Shaping a helical minibinder against a STAS domain

The binder in this example covers a mostly helical surface of a STAS domain-containing protein from Methanomicrobiales. Leucines, isoleucines and a phenylalanine lie on this surface, together with serines and several charged residues. The binder has 64 residues and faces the target with two helices joined by a loop.

Target sequence: MEITTTEIENIQIIKISGRIDSSTAPDAEETLRGYAQSEEGPVIIDGSELKYISSGGLRVLLTIEKEIAKEGRHIILCSLRPDVEKIFRLTGFSSIFSIHPSIDAAVAHLRG

Starting binder sequence: MLEELERLIEENRKRAEVGIRYFRRDFENKGKLSEKAADRAFDAMLAIADLVQRYEAVKEEEAQ

Computed backbone of the complex, before any changes:
Amino acid sequence: MEITTTEIENIQIIKISGRIDSSTAPDAEETLRGYAQSEEGPVIIDGSELKYISSGGLRVLLTIEKEIAKEGRHIILCSLRPDVEKIFRLTGFSSIFSIHPSIDAAVAHLRG
Amino acid sequence: MLEELERLIEENRKRAEVGIRYFRRDFENKGKLSEKAADRAFDAMLAIADLVQRYEAVKEEEAQ
């Protein structure tokens, strides 16, 4: 599991690669929290290389969302693979997170 | 067994919907969130995630 960042039009994009499961979730939480604290505005996650997410991984996302929601911010997800996106839709997580088909769509949504 | 899992998923979806509504209302009130209410909503959503994974596993076993 790897988490990296890039910048598009002065917007930081966080890419999560590989799998988030019970063994990797603590490291993912610490890393994502660090990025969320170093920024203002929504937390944008590129899931194009996210191959798997367990309930423990979903808990990480909810924990970060709860923390940044206190500041009026939210998580935006983009480029989720079909299997991962299906889990989000079936569980109702799509009601908490803003989900877009691509980075460009997510950036366009923010620019409004 | 699949029917029981579907029922449990639906029950937890109803609980999550209520909690999500409160979470969004607290958000609109400039971030004075009740952590206990948020935690309860999130627990229901995580239970759904676990139940969906069990559902798919049982469905796969019955196909063999």

All structures and outcomes described here are computed predictions, and none comes from an experiment. Each step mutates the template, meaning the best design so far, and is judged against it. Mutated positions always belong to the binder, and the starting design is the first template.

Step 1 makes two mutations in the second helix, D to W at position 39 and A to T at position 49, and is predicted to destabilize the complex. In the template, D39 forms a salt bridge with target K66, and A49 rests against target S55. The variant cannot be placed reliably, so either the lost charge or the added bulk could be responsible.

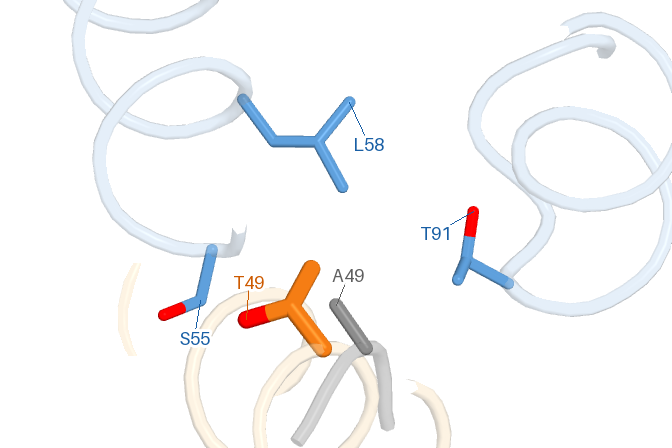
A to T at position 49, with the old side chain in gray, the new one in orange, and target S55, L58 and T91 in blue. In every panel, a dashed line is a polar contact in that particular model; some don't hold up in repeat predictions, and the text doesn't count them.

Step 2, Q to I at position 53 in the second helix, leaves predicted stability about the same. The glutamine only grazes target Y52, and the isoleucine finds no lasting partner, so little is lost or gained. The template stays.

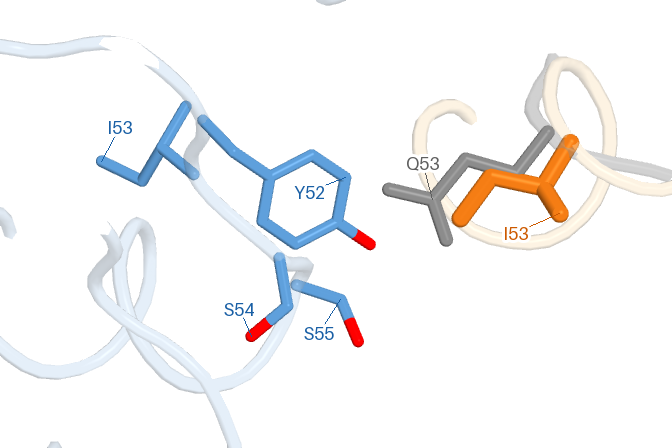
Q to I at position 53, beside target Y52, I53, S54 and S55.

Step 3 changes L to S at position 33 in the loop, with no appreciable effect on predicted stability. The leucine's contact with target A69 disappears, while binder R24 gains a hydrogen bond to the backbone of target S95. The two changes may offset each other, or both may be minor. The mutation is not kept.

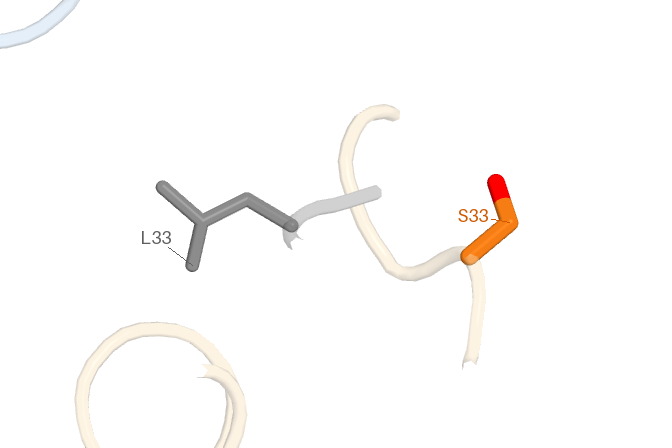
L to S at position 33, with the old binder laid onto the new pose and no target residue near enough to draw.

Step 4 pairs D to N at position 39 with L to A at position 46, both in the second helix. The pair is predicted to destabilize the complex. Asparagine lacks the charge that D39 offers target K66, and alanine is probably too short to replace L46 against target L58, R59 and L62. With no dependable model of the variant, both explanations remain open.

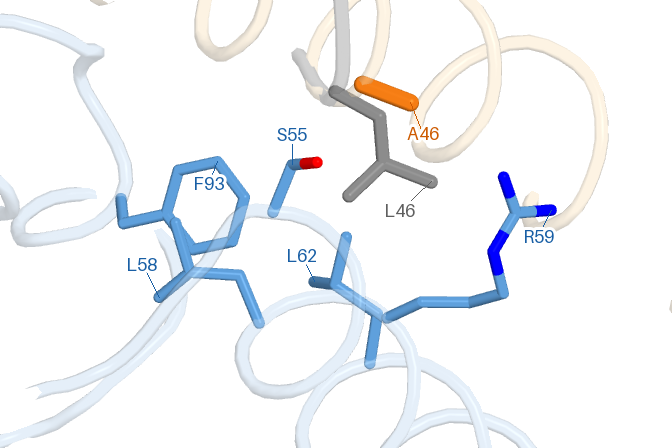
L to A at position 46, overlaid on the template's pose near target L58, R59, L62 and F93.

Step 5 alters the loop with G to Y at position 31 and L to E at position 33, and is predicted to destabilize the complex strongly. Both original residues touch target A69, the glycine only faintly, and the variant has no well-defined binding mode. Since serine is tolerated at position 33, losing the leucine seems an insufficient explanation. The new charge or the loss of a flexible glycine may matter more.

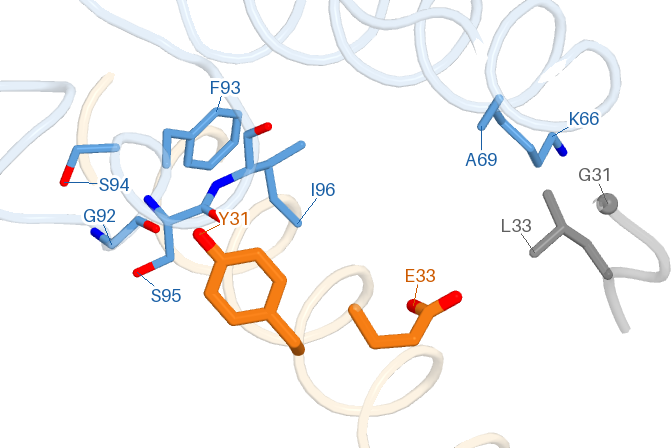
G to Y at position 31 and L to E at position 33, overlaid on the template's pose with target K66, A69 and G92 through I96.

In step 6, I to V at position 20 and F to M at position 23 are together predicted to destabilize the complex. These first-helix residues both lean on target I96, with I20 also meeting target S95 and F23 meeting target A69. Trimming both plausibly thins the nonpolar contact, although the variant's placement is too uncertain to show this.

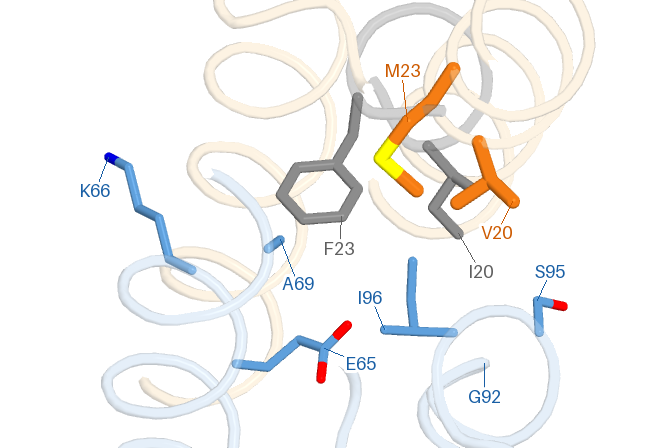
I to V at position 20 and F to M at position 23, near target E65, K66, A69, S95 and I96.

Step 7 combines F to E at position 23 with F to Y at position 27, and the prediction is a destabilized complex. In the template, both first-helix rings touch target A69, and F27 extends to target G72 and R73. A carboxylate beside nonpolar target I96 would probably be costly, but no trustworthy structure emerges, and the tyrosine may also contribute.

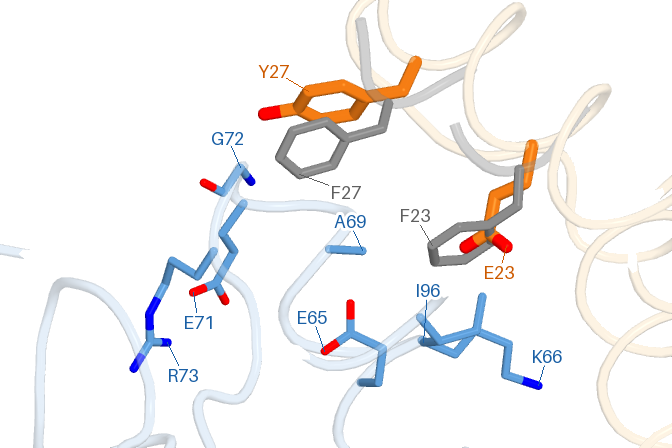
F to E at position 23 and F to Y at position 27, overlaid on the template's pose near target A69, G72, R73 and I96.

Step 8 mutates each helix, with D to Y at position 26 and Q to I at position 53, and is predicted to stabilize the complex strongly. Where D26 has no regular partner, Y26 lies against target K66, whose long hydrocarbon stem suits an aromatic ring. Binder I53 now nestles against target S54, S55 and I87. Other contacts shift: binder K30 reaches target K70 and G72, while binder R13 loses its hydrogen bond to the backbone of target L90. The same isoleucine is neutral in step 2, so the gain appears to need the tyrosine, acting alone or in concert with it. Both mutations enter the template.

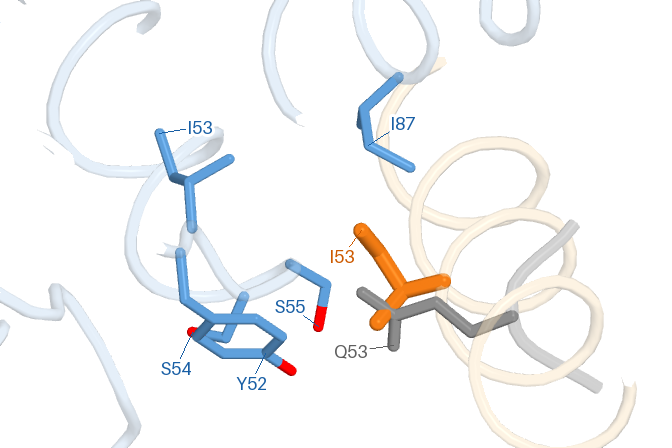
Q to I at position 53, with target Y52, I53, S54, S55 and I87.

Step 9, A to E at position 49, is predicted to destabilize the complex severely. In the current template this alanine touches target F93. The variant yields no convincing arrangement, but a likely reason for the loss is that a longer, charged side chain fits poorly in a tight, partly nonpolar space.

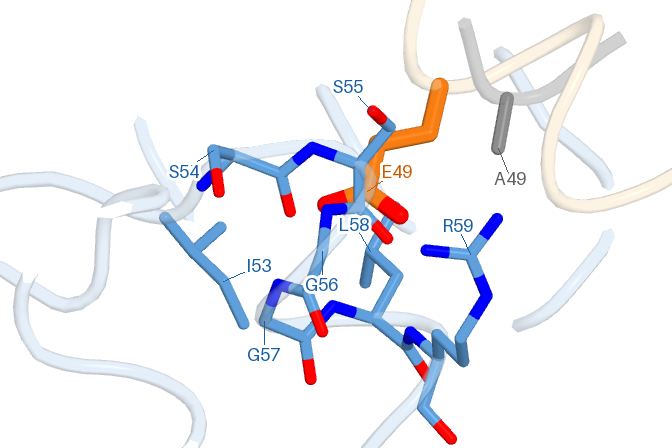
A to E at position 49, overlaid on the template's pose beside target I53 through R59.

Step 10 changes F to M at position 27 in the first helix, and a large stabilization is predicted. Methionine touches the same target residues as the ring it replaces: E65, A69, H74 and I96. Its flexible chain may let the helix seat better, since binder I20 gains contact with target F93 and binder R24 with target S95. This variant becomes the template.

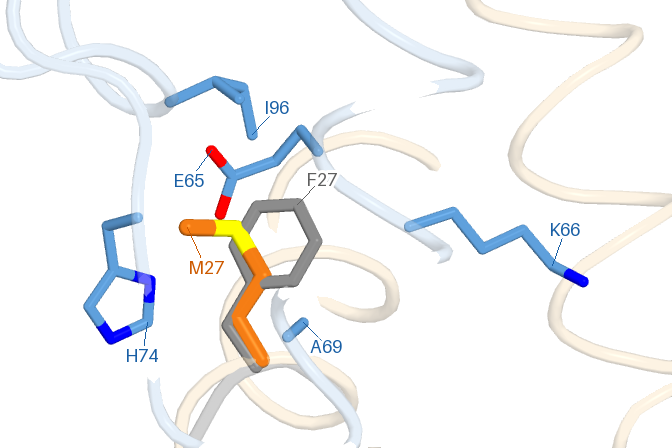
F to M at position 27, among target E65, K66, A69, H74 and I96.

Step 11 introduces R to I at position 13 and M to H at position 27, both in the first helix, and is predicted to destabilize the complex greatly. Position 13 gives up only a glancing contact with target L90. H27 forms hydrogen bonds to target H74 and the backbone of target R73, but no longer reaches target E65 or I96. The new polar bonds may fail to repay the lost packing, though neither mutation is tested alone.

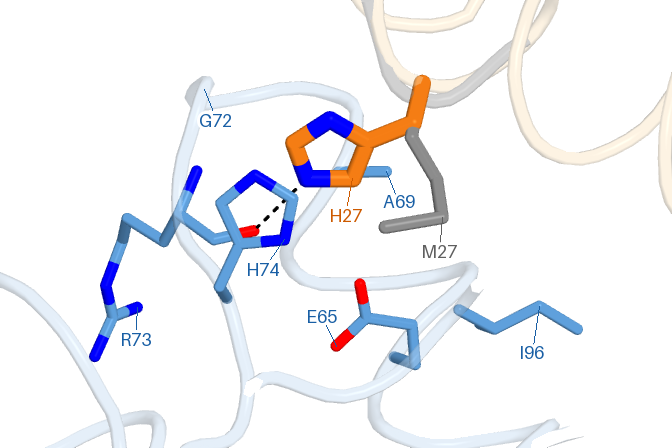
M to H at position 27, with target E65, A69, R73, H74 and I96.

In step 12, the second helix receives E to Y at position 35 and I to L at position 53. Strong destabilization is predicted. Y35 still touches target K66 and K70 but cannot keep the glutamate's salt bridges to them, whereas L53 retains the isoleucine's partners, target S54, S55 and I87. The lost charge is the more visible cause, although leucine's different branching could also count.

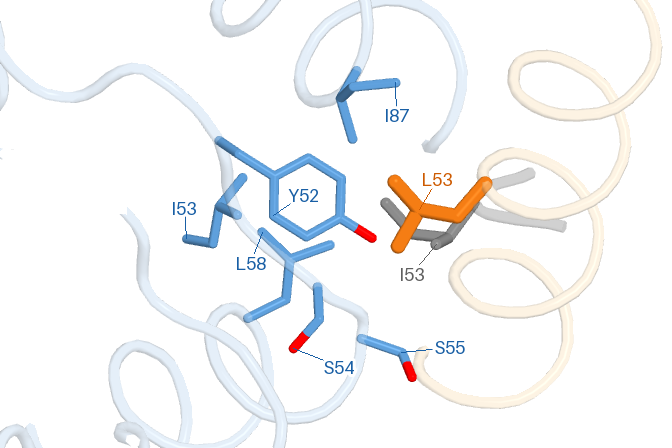
I to L at position 53, near target Y52, S54, S55, L58 and I87.

Step 13, F to Y at position 23, is predicted to destabilize the complex sharply. The phenylalanine lies against target E65, K66 and I96. Tyrosine makes hydrogen bonds to target E65 and the backbone of target L62, yet binder I20 and A49 both lose touch with target F93. Accommodating a single hydroxyl seems to disturb packing well beyond its own site.

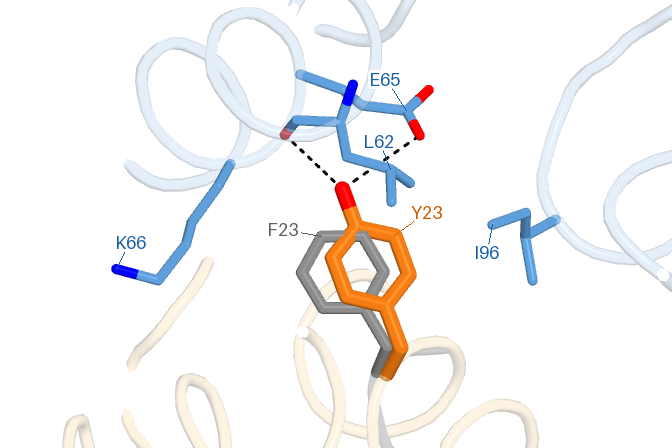
F to Y at position 23, with target L62, E65, K66 and I96.

Step 14 changes A to K at position 49, which is predicted to destabilize the complex substantially. In place of alanine's contact with target F93, lysine spreads across target S54, S55, L58, I87 and T91, and binder I53 loses its hold on target S54 and S55. Both charges fare badly here, which suggests that the site has little room for a long, charged side chain.

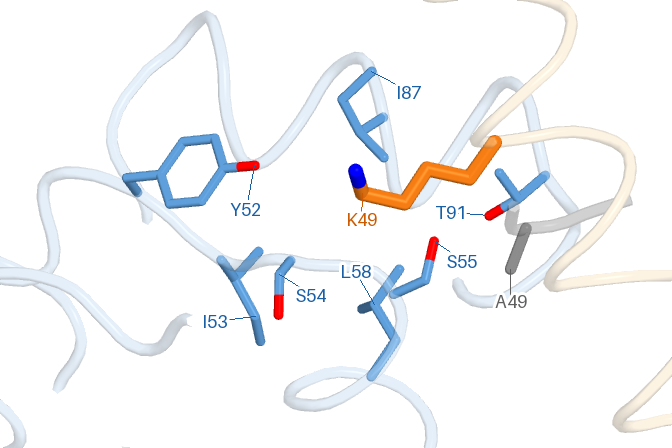
A to K at position 49, among target S54, S55, L58, I87 and T91.

Step 15 joins F to M at position 23 with M to L at position 45 in the second helix, and predicted stability is essentially unchanged. M23 keeps contact with target K66, and L45 with target L62 and F93, but both let go of target I96. New contacts, such as binder Y26 with target A69, may compensate. Methionine at position 23 is thus tolerable in this setting, though neither mutation is retained.

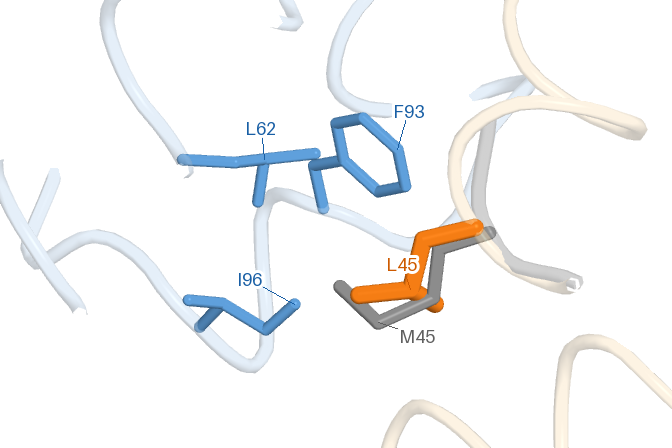
M to L at position 45, beside target L62, F93 and I96.

Step 16, D to Y at position 50 in the second helix, is predicted neither to stabilize nor to destabilize the complex appreciably. Either side chain merely brushes target S55, consistent with a position at the edge of the interface. The template is unchanged.

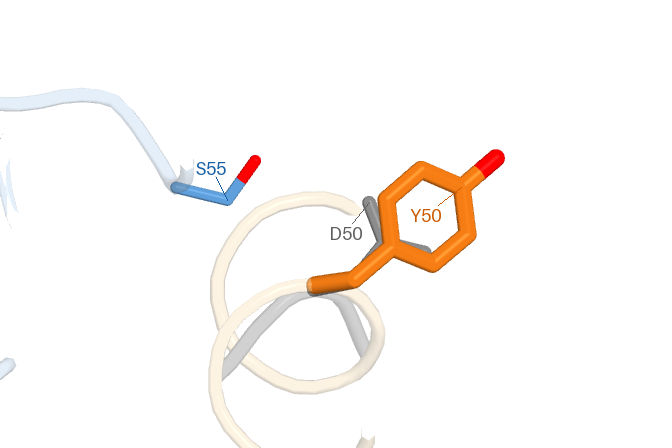
D to Y at position 50, next to target S55.

Step 17 changes F to I at position 42 in the second helix and is predicted to stabilize the complex. Phenylalanine touches target L62 and T63, and isoleucine keeps only the former. The smaller side chain may let its helix settle differently: binder D43 gains a salt bridge with target R59, binder L46 reaches target L58, and binder I53 meets target Y52, although some contacts with target F93 and K70 lapse. The mutation is kept.

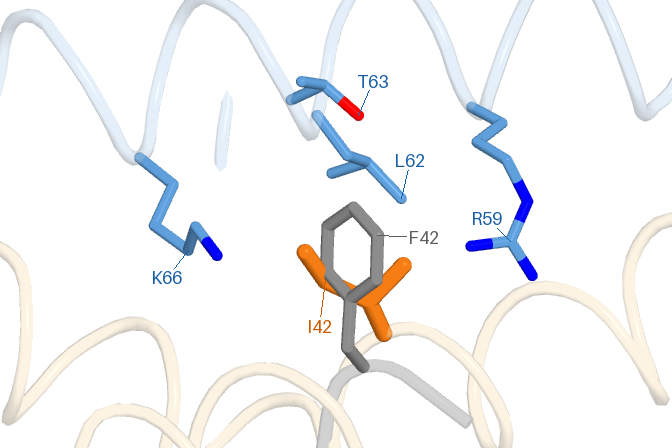
F to I at position 42, with target R59, L62, T63 and K66.

The design from step 17 is the best of the series, with a complex predicted to be far more stable than that of the starting design. It carries D to Y at position 26, F to M at position 27, F to I at position 42 and Q to I at position 53.

Final binder sequence: MLEELERLIEENRKRAEVGIRYFRRYMENKGKLSEKAADRAIDAMLAIADLVIRYEAVKEEEAQ

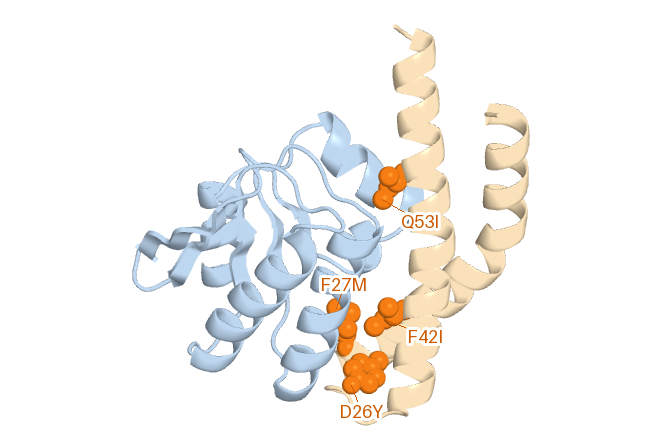
The whole final complex, with the target in pale blue, the binder in pale orange, and side chains that differ from the start as orange spheres.

The predictions favor a binder that covers this target with well-fitted nonpolar side chains. On the first helix, I20, F23 and M27 gather around target I96, with methionine preferred to phenylalanine at position 27. On the second, I42, M45 and L46 surround target L62, with isoleucine preferred to phenylalanine at position 42. An aromatic Y26 against target K66 and a branched binder I53 against target S54, S55 and I87 are favored as a pair. Acidic binder residues E35, D39 and D43 complement the basic patch of target K70, K66 and R59, although their individual contributions are not isolated.

The predictions also favor keeping position 49 small and uncharged and position 23 free of polar groups. Variants that remove the acid at position 35 or 39, shorten I20 or L46, replace the loop's G31, or put histidine at position 27 all fare worse, though always alongside another mutation. Position 50 accepts tyrosine and position 33 accepts serine without benefit. On this surface, added hydrogen bonds appear to be a poor trade when they come at the expense of nonpolar packing.